The starting design was an antibody Fv set against a largely acidic, loop-rich face of a cupredoxin family copper-binding protein from Alphaproteobacteria. All structures and binding effects here are model predictions, not experimental findings.

Target sequence: MAGADATAKIDNFTFEPATLTVKTGTTVTWINEDDIPHTVVATNKAFRSKALDTDDKFSFTFTTPGSYEYFCSLHPHMKATVVVQ

Starting design, numbered sequentially along each chain: VH: EVQLVESGGDLVKPGGSLKLSCAASGFTFSTYGLSWVRQTPDKRLEWVATIRLDNGKKYYPDTVKGRFTISRDNAKNTLYLQMSSLKSEDTAMYYCTRNVRPGGRSGPTIDYWGQGTSVTVSS VL: NIMMTQSPSSLAVSAGEKVTMNCKSSQSLLESYYNINLLAWYQQKPGQSPKLLIYWASTRASGVPDRFTGSGSGTDFTLTISSVQTEDLAVYYCHQNLMPTSRTFGGGTKLEIK

Computed backbone of the complex, before any changes:
């Protein structure tokens, strides 16, 4: 495996952790642990998942340093950030 | 013939502890989420604990958080509720419940309830 | 917490009559991706534990007679029994399970048969 891996969770209408800090080249995998579908959508359009039902996963590899705010398009109040260093 | 059979209900004093058991049969226990729901003497139904199938995560309402612990033993097909610091407000019939996601999708539902076991907290 | 309000608290009808009872939630129960309402109805006959009647607001559980119909969406839901039978004497509860930390029941509607 060439890059690092990190996991984010979706649970109780919340992304965990609210801020995830990773190195450039890290693949982040979101796992929906909630009872209903959610999405993972970057506000800057860098990534957009399909609907993720319970236990579904979405992965994205971050190759550019920066701060990536994202939200659930089904529940727009759900927000979080990936900080890539 | 799904069966959920609760046991361990008793009369206990305030501040006491009690462990409830729920013996399951007639289905593949390890593939279902499970909950405890209580019915108070005025017939209100109150959810008190859930253990999720997919990650084993446990959820409680504020009324019991820190005092109750849900657990499961898949080898014994048994669900447990450990209760401590019991209060008179905890007096109820306690039901073991099975949760299902119909069609394998979101939208969990309680599809079976056990017989119940009675807990009375009184001086 | 999502509050669930049922009405009426009780009613009495003759066998063969139509019965309607209501359940209202303090926030929407509609899951918009699948377009399903996370609302269930339970029947509790005297001396028995509750039994699943309807899930997703309008889908009958296995073995539930056609006379039971669930309807509604969002915050307002209805259980209808088209021709009440004597064995339908029970308390009926609505229940929502939208969030892992909010799993609430209505206060129940007691149905009596004259």
């Amino acid at each position: 495996m060439a890059g690092a891996d990190a996991t984010a969770k979706i649970d109780n209408f919340t992304f965990e952790p609210a801020t995830l800090t990773v190195k450039t080249g890290t693949t982040v995998t979101w796992i929906n642990e909630d009872d209903i579908p959610h999405t993972v959508v970057a506000t800057n359009k860098a990534f957009r998942s399909k609907a993720l039902d319970t236990d579904d996963k979405f992965s994205f590899t971050f190759t550019t340093p920066g701060s990536y705010e994202y939200f659930c398009s089904l529940h727009p109040h759900m927000k979080a950030t990936v900080v890539v260093q | 013939e799904v069966q959920l059979v609760e046991s361990g209900g008793d009369l206990v004093k305030p501040g006491g502890s009690l462990k409830l058991s729920c013996a399951a049969s007639g289905f593949t226990f390890s593939t279902y989420g499970l909950s405890w729901v209580r019915q108070t003497p005025d017939k209100r139904l109150e959810w008190v604990a859930t253990i999720r199938l997919d990650n084993g995560k446990k959820y409680y309402p504020d009324t019991v958080k820190g005092r109750f612990t849900i657990s499961r033993d898949n080898a014994k097909n048994t669900l447990y509720l450990q209760m401590s610091s019991l209060k008179s407000e905890d007096t109820a019939m306690y039901y073991c419940t099975r949760n299902v996601r119909p069609g394998g999708r979101s939208g969990p539902t309680i599809d079976y309830w056990g017989q119940g076991t009675s807990v009375t907290v009184s001086s | 917490n999502i509050m669930m309000t049922q009405s009426p608290s009780s009613l009495a009808v003759s066998a063969g009559e139509k019965v309607t009872m209501n359940c209202k939630s303090s926030q929407s129960l509609l899951e918009s991706y699948y377009n399903i309402n996370l609302l269930a109805w339970y029947q509790q006959k005297p001396g028995q534990s509750p039994k699943l009647l309807i899930y997703w607001a309008s889908t009958r559980a296995s073995g539930v007679p056609d006379r039971f119909t669930g309807s509604g969406s969002g915050t307002d839901f209805t259980l209808t029994i088209s021709s009440v039978q004597t064995e339908d004497l029970a308390v009926y509860y609505c229940h929502q399970n939208l969030m892992p930390t909010s799993r609430t029941f209505g206060g129940g509607t007691k149905l009596e048969i004259k």

Heavy CDR-H2 faced target Asp11, Glu16, Glu33 and Asp55, while CDR-H3 lay along target Asp35 to Pro37 and Asp53. Light CDR-L1 and CDR-L3 covered the hydrophobic target residues Phe13, Ile36 and Pro37, and light Arg103 formed a salt bridge with target Asp35.

## Mutant 1: light E31Q

Light Glu31 packed against target Ile36 and Pro37. Taken alone, E31Q was predicted to bind less tightly than the running best. No reliable pose emerged. Glutamine keeps the size and removes the charge, so the charge may have mattered, though the contacts did not show why.

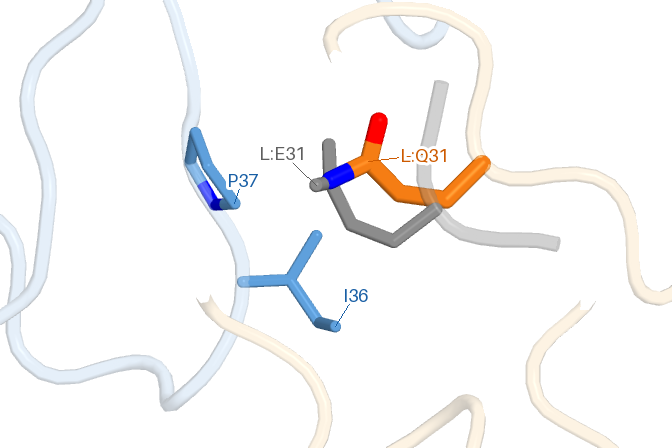
Light E31Q beside target Ile36 and Pro37, with the old side chain gray, the new one orange and target residues blue. The close-ups each come from a single predicted structure, whose polar contacts are dashed; the discussion ignores those that don't recur across predictions.

## Mutant 2: heavy G107S, light Y34L

Heavy Gly107 made a backbone hydrogen bond to target Asp35. Light Tyr34 packed on target Pro37 and Asp53 and hydrogen-bonded to the latter. Predicted binding strength was lower than for the running best, and placement was uncertain. Leucine lacks tyrosine's hydroxyl and serine restricts the backbone more than glycine, so either could have contributed.

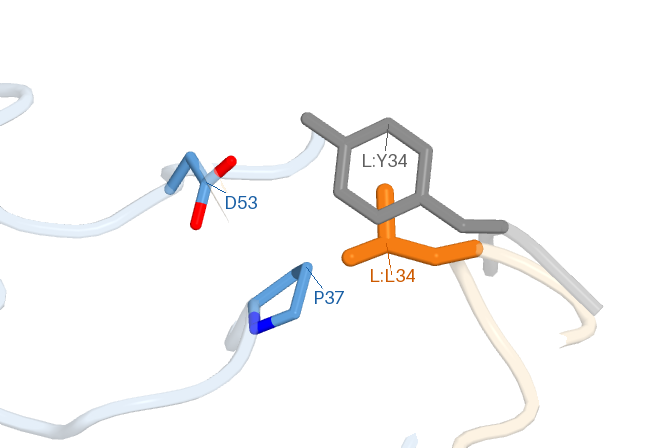
Light Y34L laid onto the earlier design's pose, with target Pro37 and Asp53.

## Mutant 3: heavy K57Y, light S32V

Heavy Lys57 formed salt bridges with target Asp11 and Glu16, and light Ser32 grazed target Leu74. Modelled recognition of the target was intact, but the mutations were not kept. Tyr57 rested on target Glu33 and Val32 on Leu74, perhaps offsetting the lost salt bridges.

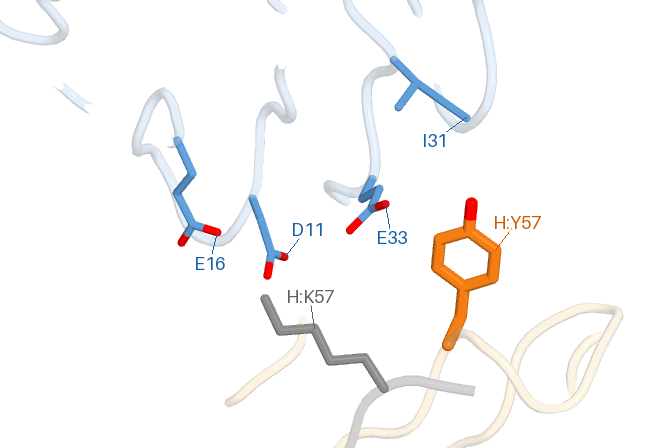
Heavy K57Y with target Asp11, Glu16, Ile31 and Glu33.

## Mutant 4: heavy R101Y

Heavy Arg101 lay against target Thr54. Following R101Y, predicted binding was reduced. The complex could not be placed with confidence. A flexible cation probably suited this acidic region better than a neutral ring.

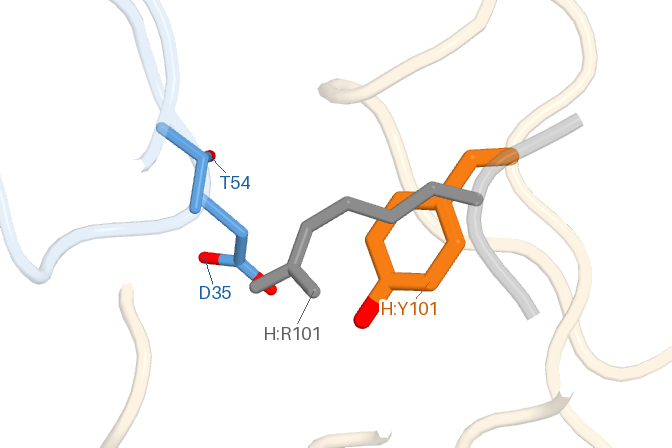
Heavy R101Y with target Asp35 and Thr54.

## Mutant 5: light T101N

Light Thr101 packed on and hydrogen-bonded to target Asn12. The mutant was predicted to perform like the running best and was set aside. Asn101 kept the packing without the hydrogen bond, suggesting that this bond was dispensable.

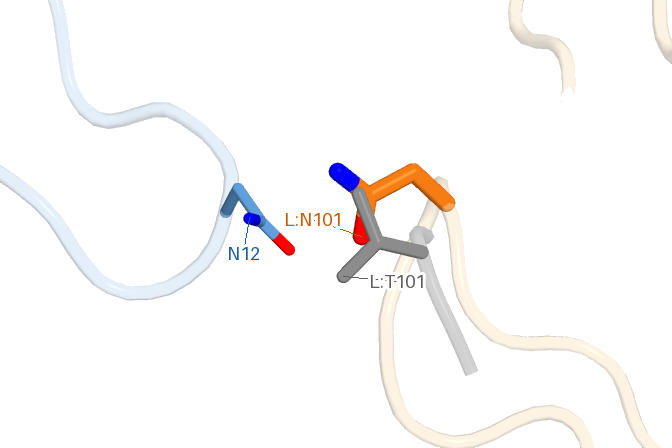
Light T101N beside target Asn12.

## Mutant 6: light S32H

Light Ser32 only brushed target Leu74. By prediction, S32H may well have bound as tightly as the running best, which stayed unchanged. His32 found no lasting contact, as might be expected of a tolerant position at the rim.

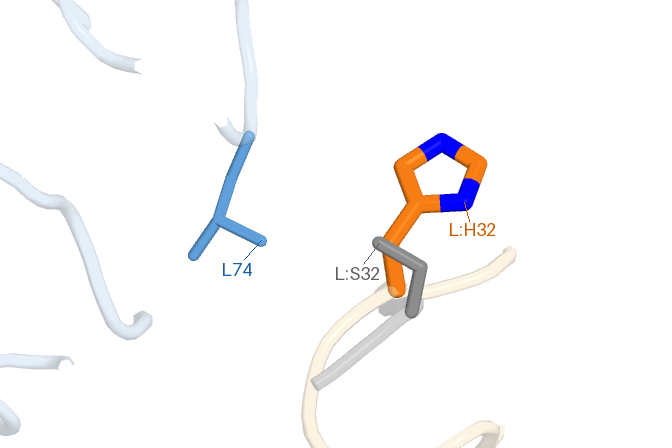
Light S32H near target Leu74.

## Mutant 7: heavy R52H, heavy S106R

Heavy Arg52 bound the backbone of target Glu33 and formed a salt bridge with Asp35. Heavy Ser106 packed on target Ile36 and Pro37 and hydrogen-bonded to Asp35 and Asp53. Computed binding strength was lower than for the running best, with no dependable pose. Histidine may have lacked the necessary reach and charge, or arginine may have crowded CDR-H3.

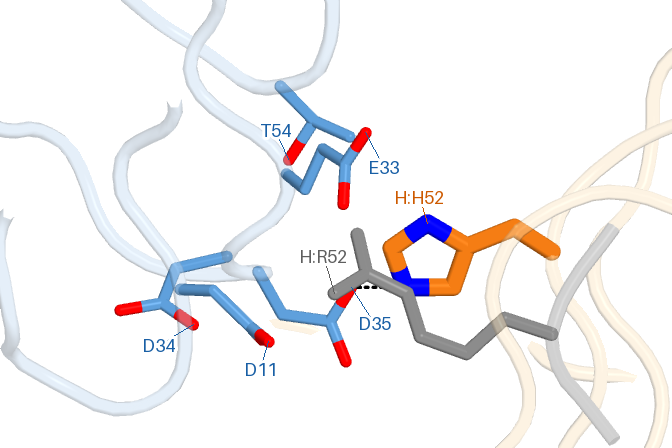
Heavy R52H with target Asp11, Glu33, Asp34, Asp35 and Thr54.

## Mutant 8: heavy D54K

Heavy Asp54 sat against target Asp55, placing like charges together. In the D54K mutant, predicted recognition was better, and it became the running best. Lys54 still packed on Asp55 without forming a salt bridge, so relief of repulsion was the likely benefit.

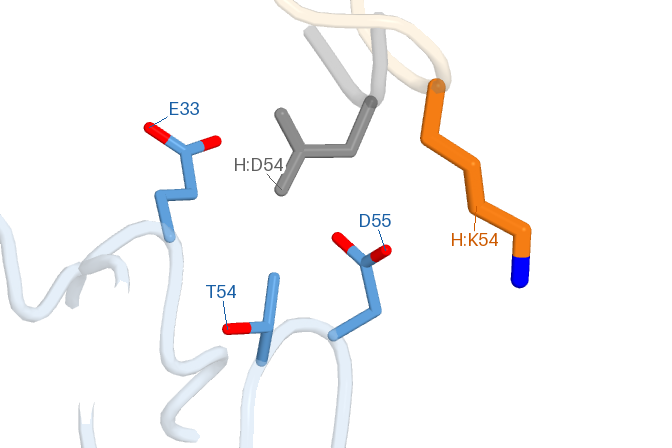
Heavy D54K with target Glu33, Thr54 and Asp55.

## Mutant 9: heavy R105T, light T101I

Heavy Arg105 skimmed target Asp53, and light Thr101 hydrogen-bonded to target Asn12. Following these mutations, modelled binding was reduced. Thr105 remained marginal, and Ile101 kept only the packing. Since T101N had shed the same bond without apparent cost, the lost positive charge or isoleucine's nonpolar bulk seemed likelier causes.

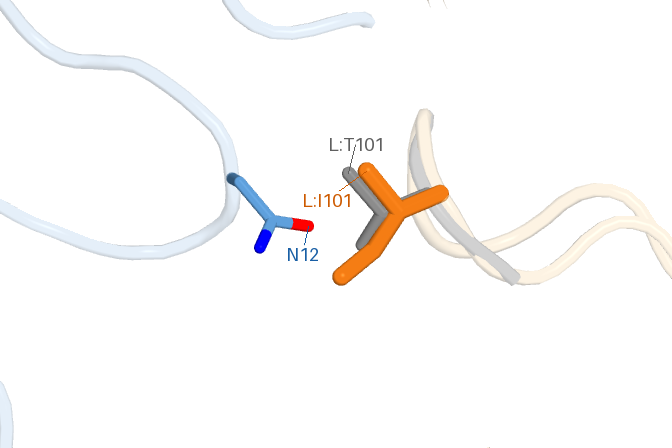
Light T101I beside target Asn12.

## Mutant 10: heavy S106K

In the running best, heavy Ser106 packed on target Ile36 and Pro37. The mutant was predicted to underperform. Lys106 held no stable contact, and target Asp35 lost its bonds to heavy Arg52 and Gly107. Heavy Arg105 replaced Arg101 as the salt-bridge partner of target Asp53. In this background, the longer side chain seemed to shift CDR-H3 at a net cost.

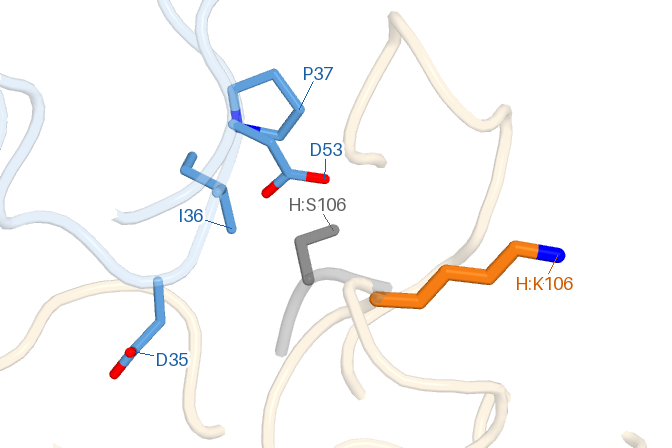
Heavy S106K with target Asp35, Ile36, Pro37 and Asp53.

## Mutant 11: heavy G107Q

Heavy Gly107 bonded backbone to backbone with target Asp35. On its own, G107Q was predicted to bind less tightly than the running best. That bond survived, but heavy Ser106 came off target Pro37, suggesting that the added side chain disturbed the loop's fit.

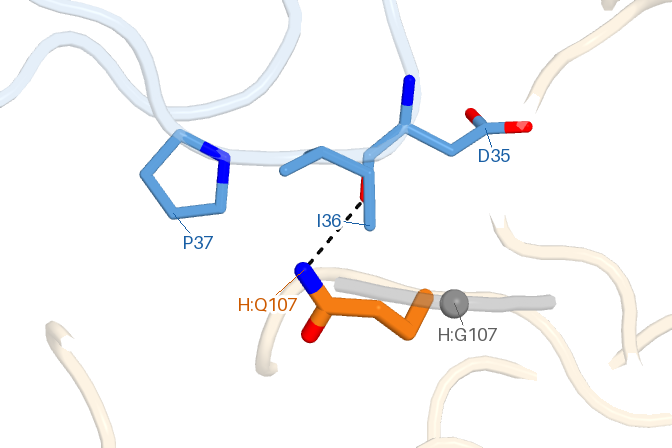
Heavy G107Q with target Asp35, Ile36 and Pro37.

## Mutant 12: heavy R101S, heavy P108Y

Heavy Arg101 now made a salt bridge with target Asp53 and a hydrogen bond to Thr54, while heavy Pro108 packed on target Asp35. Predicted binding strength fell below that of the running best. Ser101 lost touch with the target, whereas Tyr108 kept the packing. Losing arginine was a plausible cause, echoing R101Y, although removing proline could also have loosened the loop.

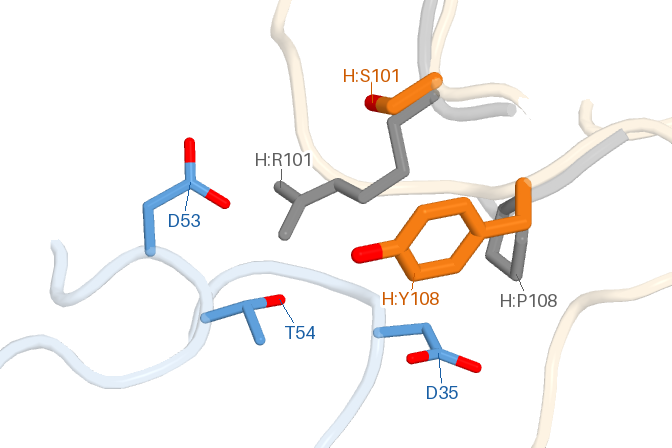
Heavy R101S and P108Y with target Asp35, Asp53 and Thr54.

## Mutant 13: heavy L53S, light P100R

Heavy Leu53 had no consistent target contact, and light Pro100 rested on target Asn12. Modelled recognition was better, and both mutations were carried forward. Ser53 stayed out of contact. Arg100 formed salt bridges with target Asp11 and Asp35 and hydrogen bonds to Asn12 and the Glu33 backbone, while heavy Arg52 let go of Asp35 and that backbone. A cation in this acidic cluster was the likely explanation, though neither mutation was tested alone.

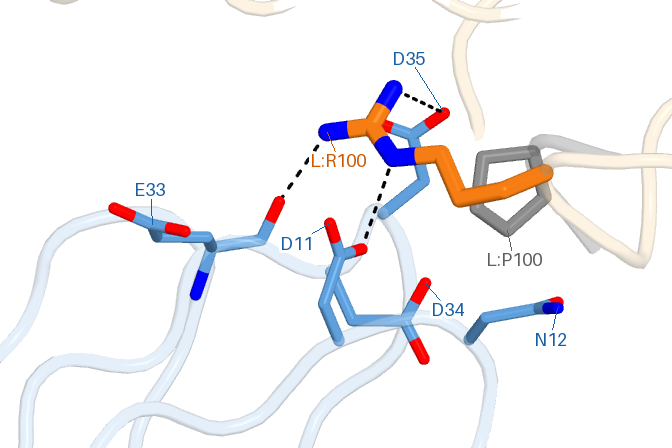
Light P100R with target Asp11, Asn12, Glu33, Asp34 and Asp35.

## Mutant 14: light E31F

Light Glu31 still lay against target Ile36 and Pro37. Following E31F, predicted binding was sharply reduced, and no convincing pose was found. The ring may have been too bulky, but E31Q had also fared poorly, pointing to a role for the charge that the contacts left unexplained.

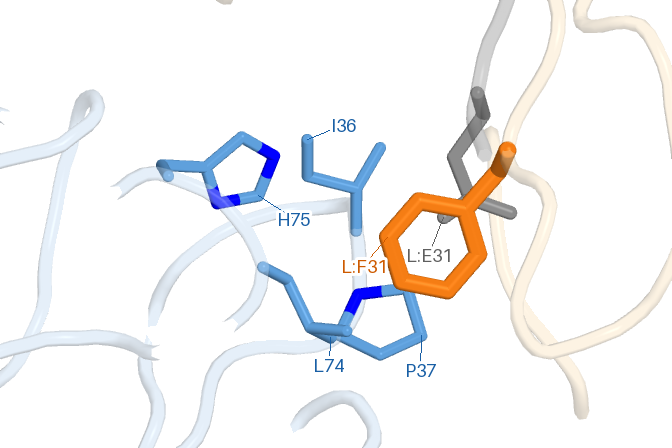
Light E31F with target Ile36, Pro37, Leu74 and His75.

## Mutant 15: heavy Y59F, heavy S106D

Heavy Tyr59 packed on and hydrogen-bonded to target Asp11. Heavy Ser106 again bonded to target Asp35 and Asp53 while touching Ile36 and Pro37. The mutant was predicted to underperform the running best by a wide margin, and its pose was unresolved. Either removing the tyrosine hydroxyl or placing a carboxylate among target aspartates could have been costly.

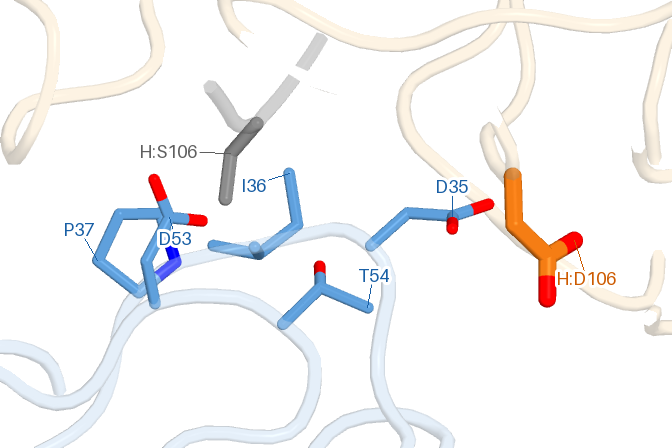
Heavy S106D laid onto the earlier design's pose, with target Asp35, Ile36, Pro37, Asp53 and Thr54.

## Mutant 16: heavy K58T, heavy S106K

Heavy Lys58 had no persistent target contact, while heavy Ser106 bridged target Asp35 to Pro37 and Asp53. Together, the mutations were predicted to tighten binding, and this became the running best. Neither new side chain held a contact. Heavy Arg101 gained a hydrogen bond to target Thr54, and heavy Gly107 lost its bond to target Asp35. These changes did not explain the gain. Because S106K had fared worse earlier, K58T or the background containing light Arg100 may have made the difference.

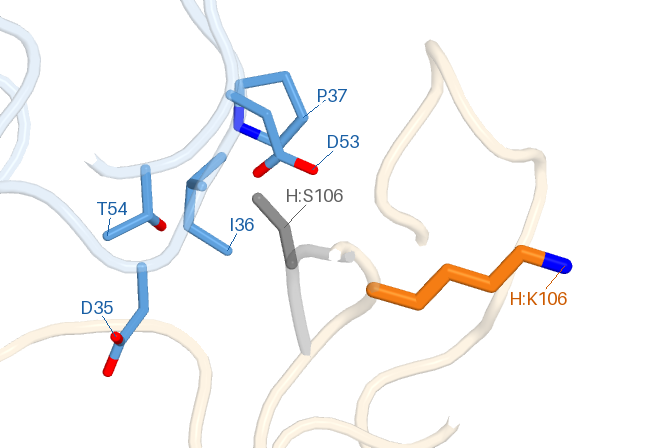
Heavy S106K with target Asp35, Ile36, Pro37, Asp53 and Thr54.

## Mutant 17: heavy Y59V, light L98I

Heavy Tyr59 engaged target Asp11, and light Leu98 packed on target Phe13 and Ile36. Computed binding strength was far lower than for the running best. Val59 fell out of contact, heavy Lys57 lost its salt bridge to Asp11, and Ile98 touched only Ile36. The weakened hold on Asp11 and the lost Phe13 packing could both have contributed.

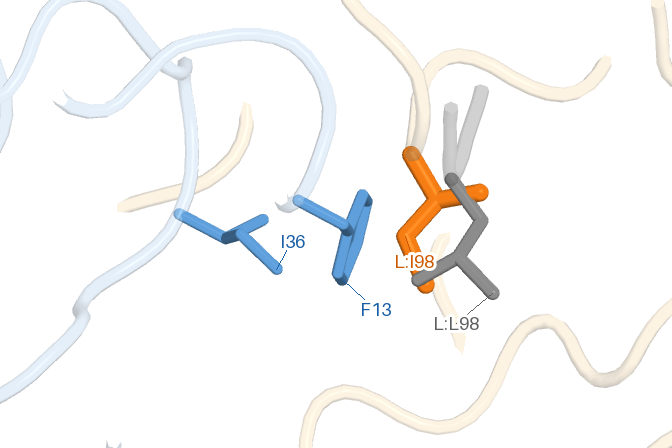
Light L98I with target Phe13 and Ile36.

## Final design and what the predictions favor

The overall best was mutant 16, carrying heavy L53S, D54K, K58T and S106K and light P100R. It was predicted to bind far better than the start, with moderate confidence in the modelled interface.

Final sequence: VH: EVQLVESGGDLVKPGGSLKLSCAASGFTFSTYGLSWVRQTPDKRLEWVATIRSKNGKTYYPDTVKGRFTISRDNAKNTLYLQMSSLKSEDTAMYYCTRNVRPGGRKGPTIDYWGQGTSVTVSS VL: NIMMTQSPSSLAVSAGEKVTMNCKSSQSLLESYYNINLLAWYQQKPGQSPKLLIYWASTRASGVPDRFTGSGSGTDFTLTISSVQTEDLAVYYCHQNLMRTSRTFGGGTKLEIK

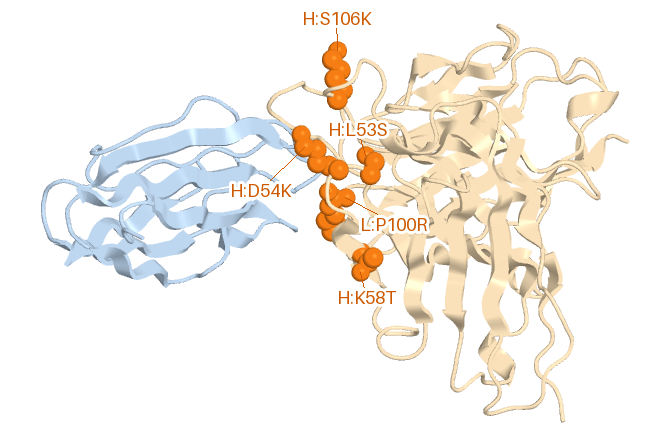
The whole final complex, with the target pale blue, the binder pale orange and side chains that differ from the start as orange spheres.

The predictions favored long, positive side chains facing the target's acids. In the final model, light Arg100 met target Asp11, Asp34 and Asp35, with light Arg103 also on Asp35. Heavy Arg52 and Lys54 faced target Asp55, and heavy Arg105 paired with target Asp53 and Asp56, with heavy Arg101 nearby on Thr54. Heavy Lys57 joined several acids but appeared replaceable in one double mutant.

The models also favored keeping tyrosine at heavy 59 and light 34 for hydrogen bonds to target Asp11 and Asp53, although both were only changed in pairs. Light Leu98, Met99 and Tyr33 supplied hydrophobic cover for target Phe13, Ile36 and Pro37. Light 31 preferred glutamate and heavy 107 glycine, whereas light 32 was permissive.

The predictions argued against acids facing target aspartates and against removing the CDR-H3 arginines. Added positive charge was not always favored, and lysine at heavy 106 was predicted to be part of a better binder only alongside other mutations.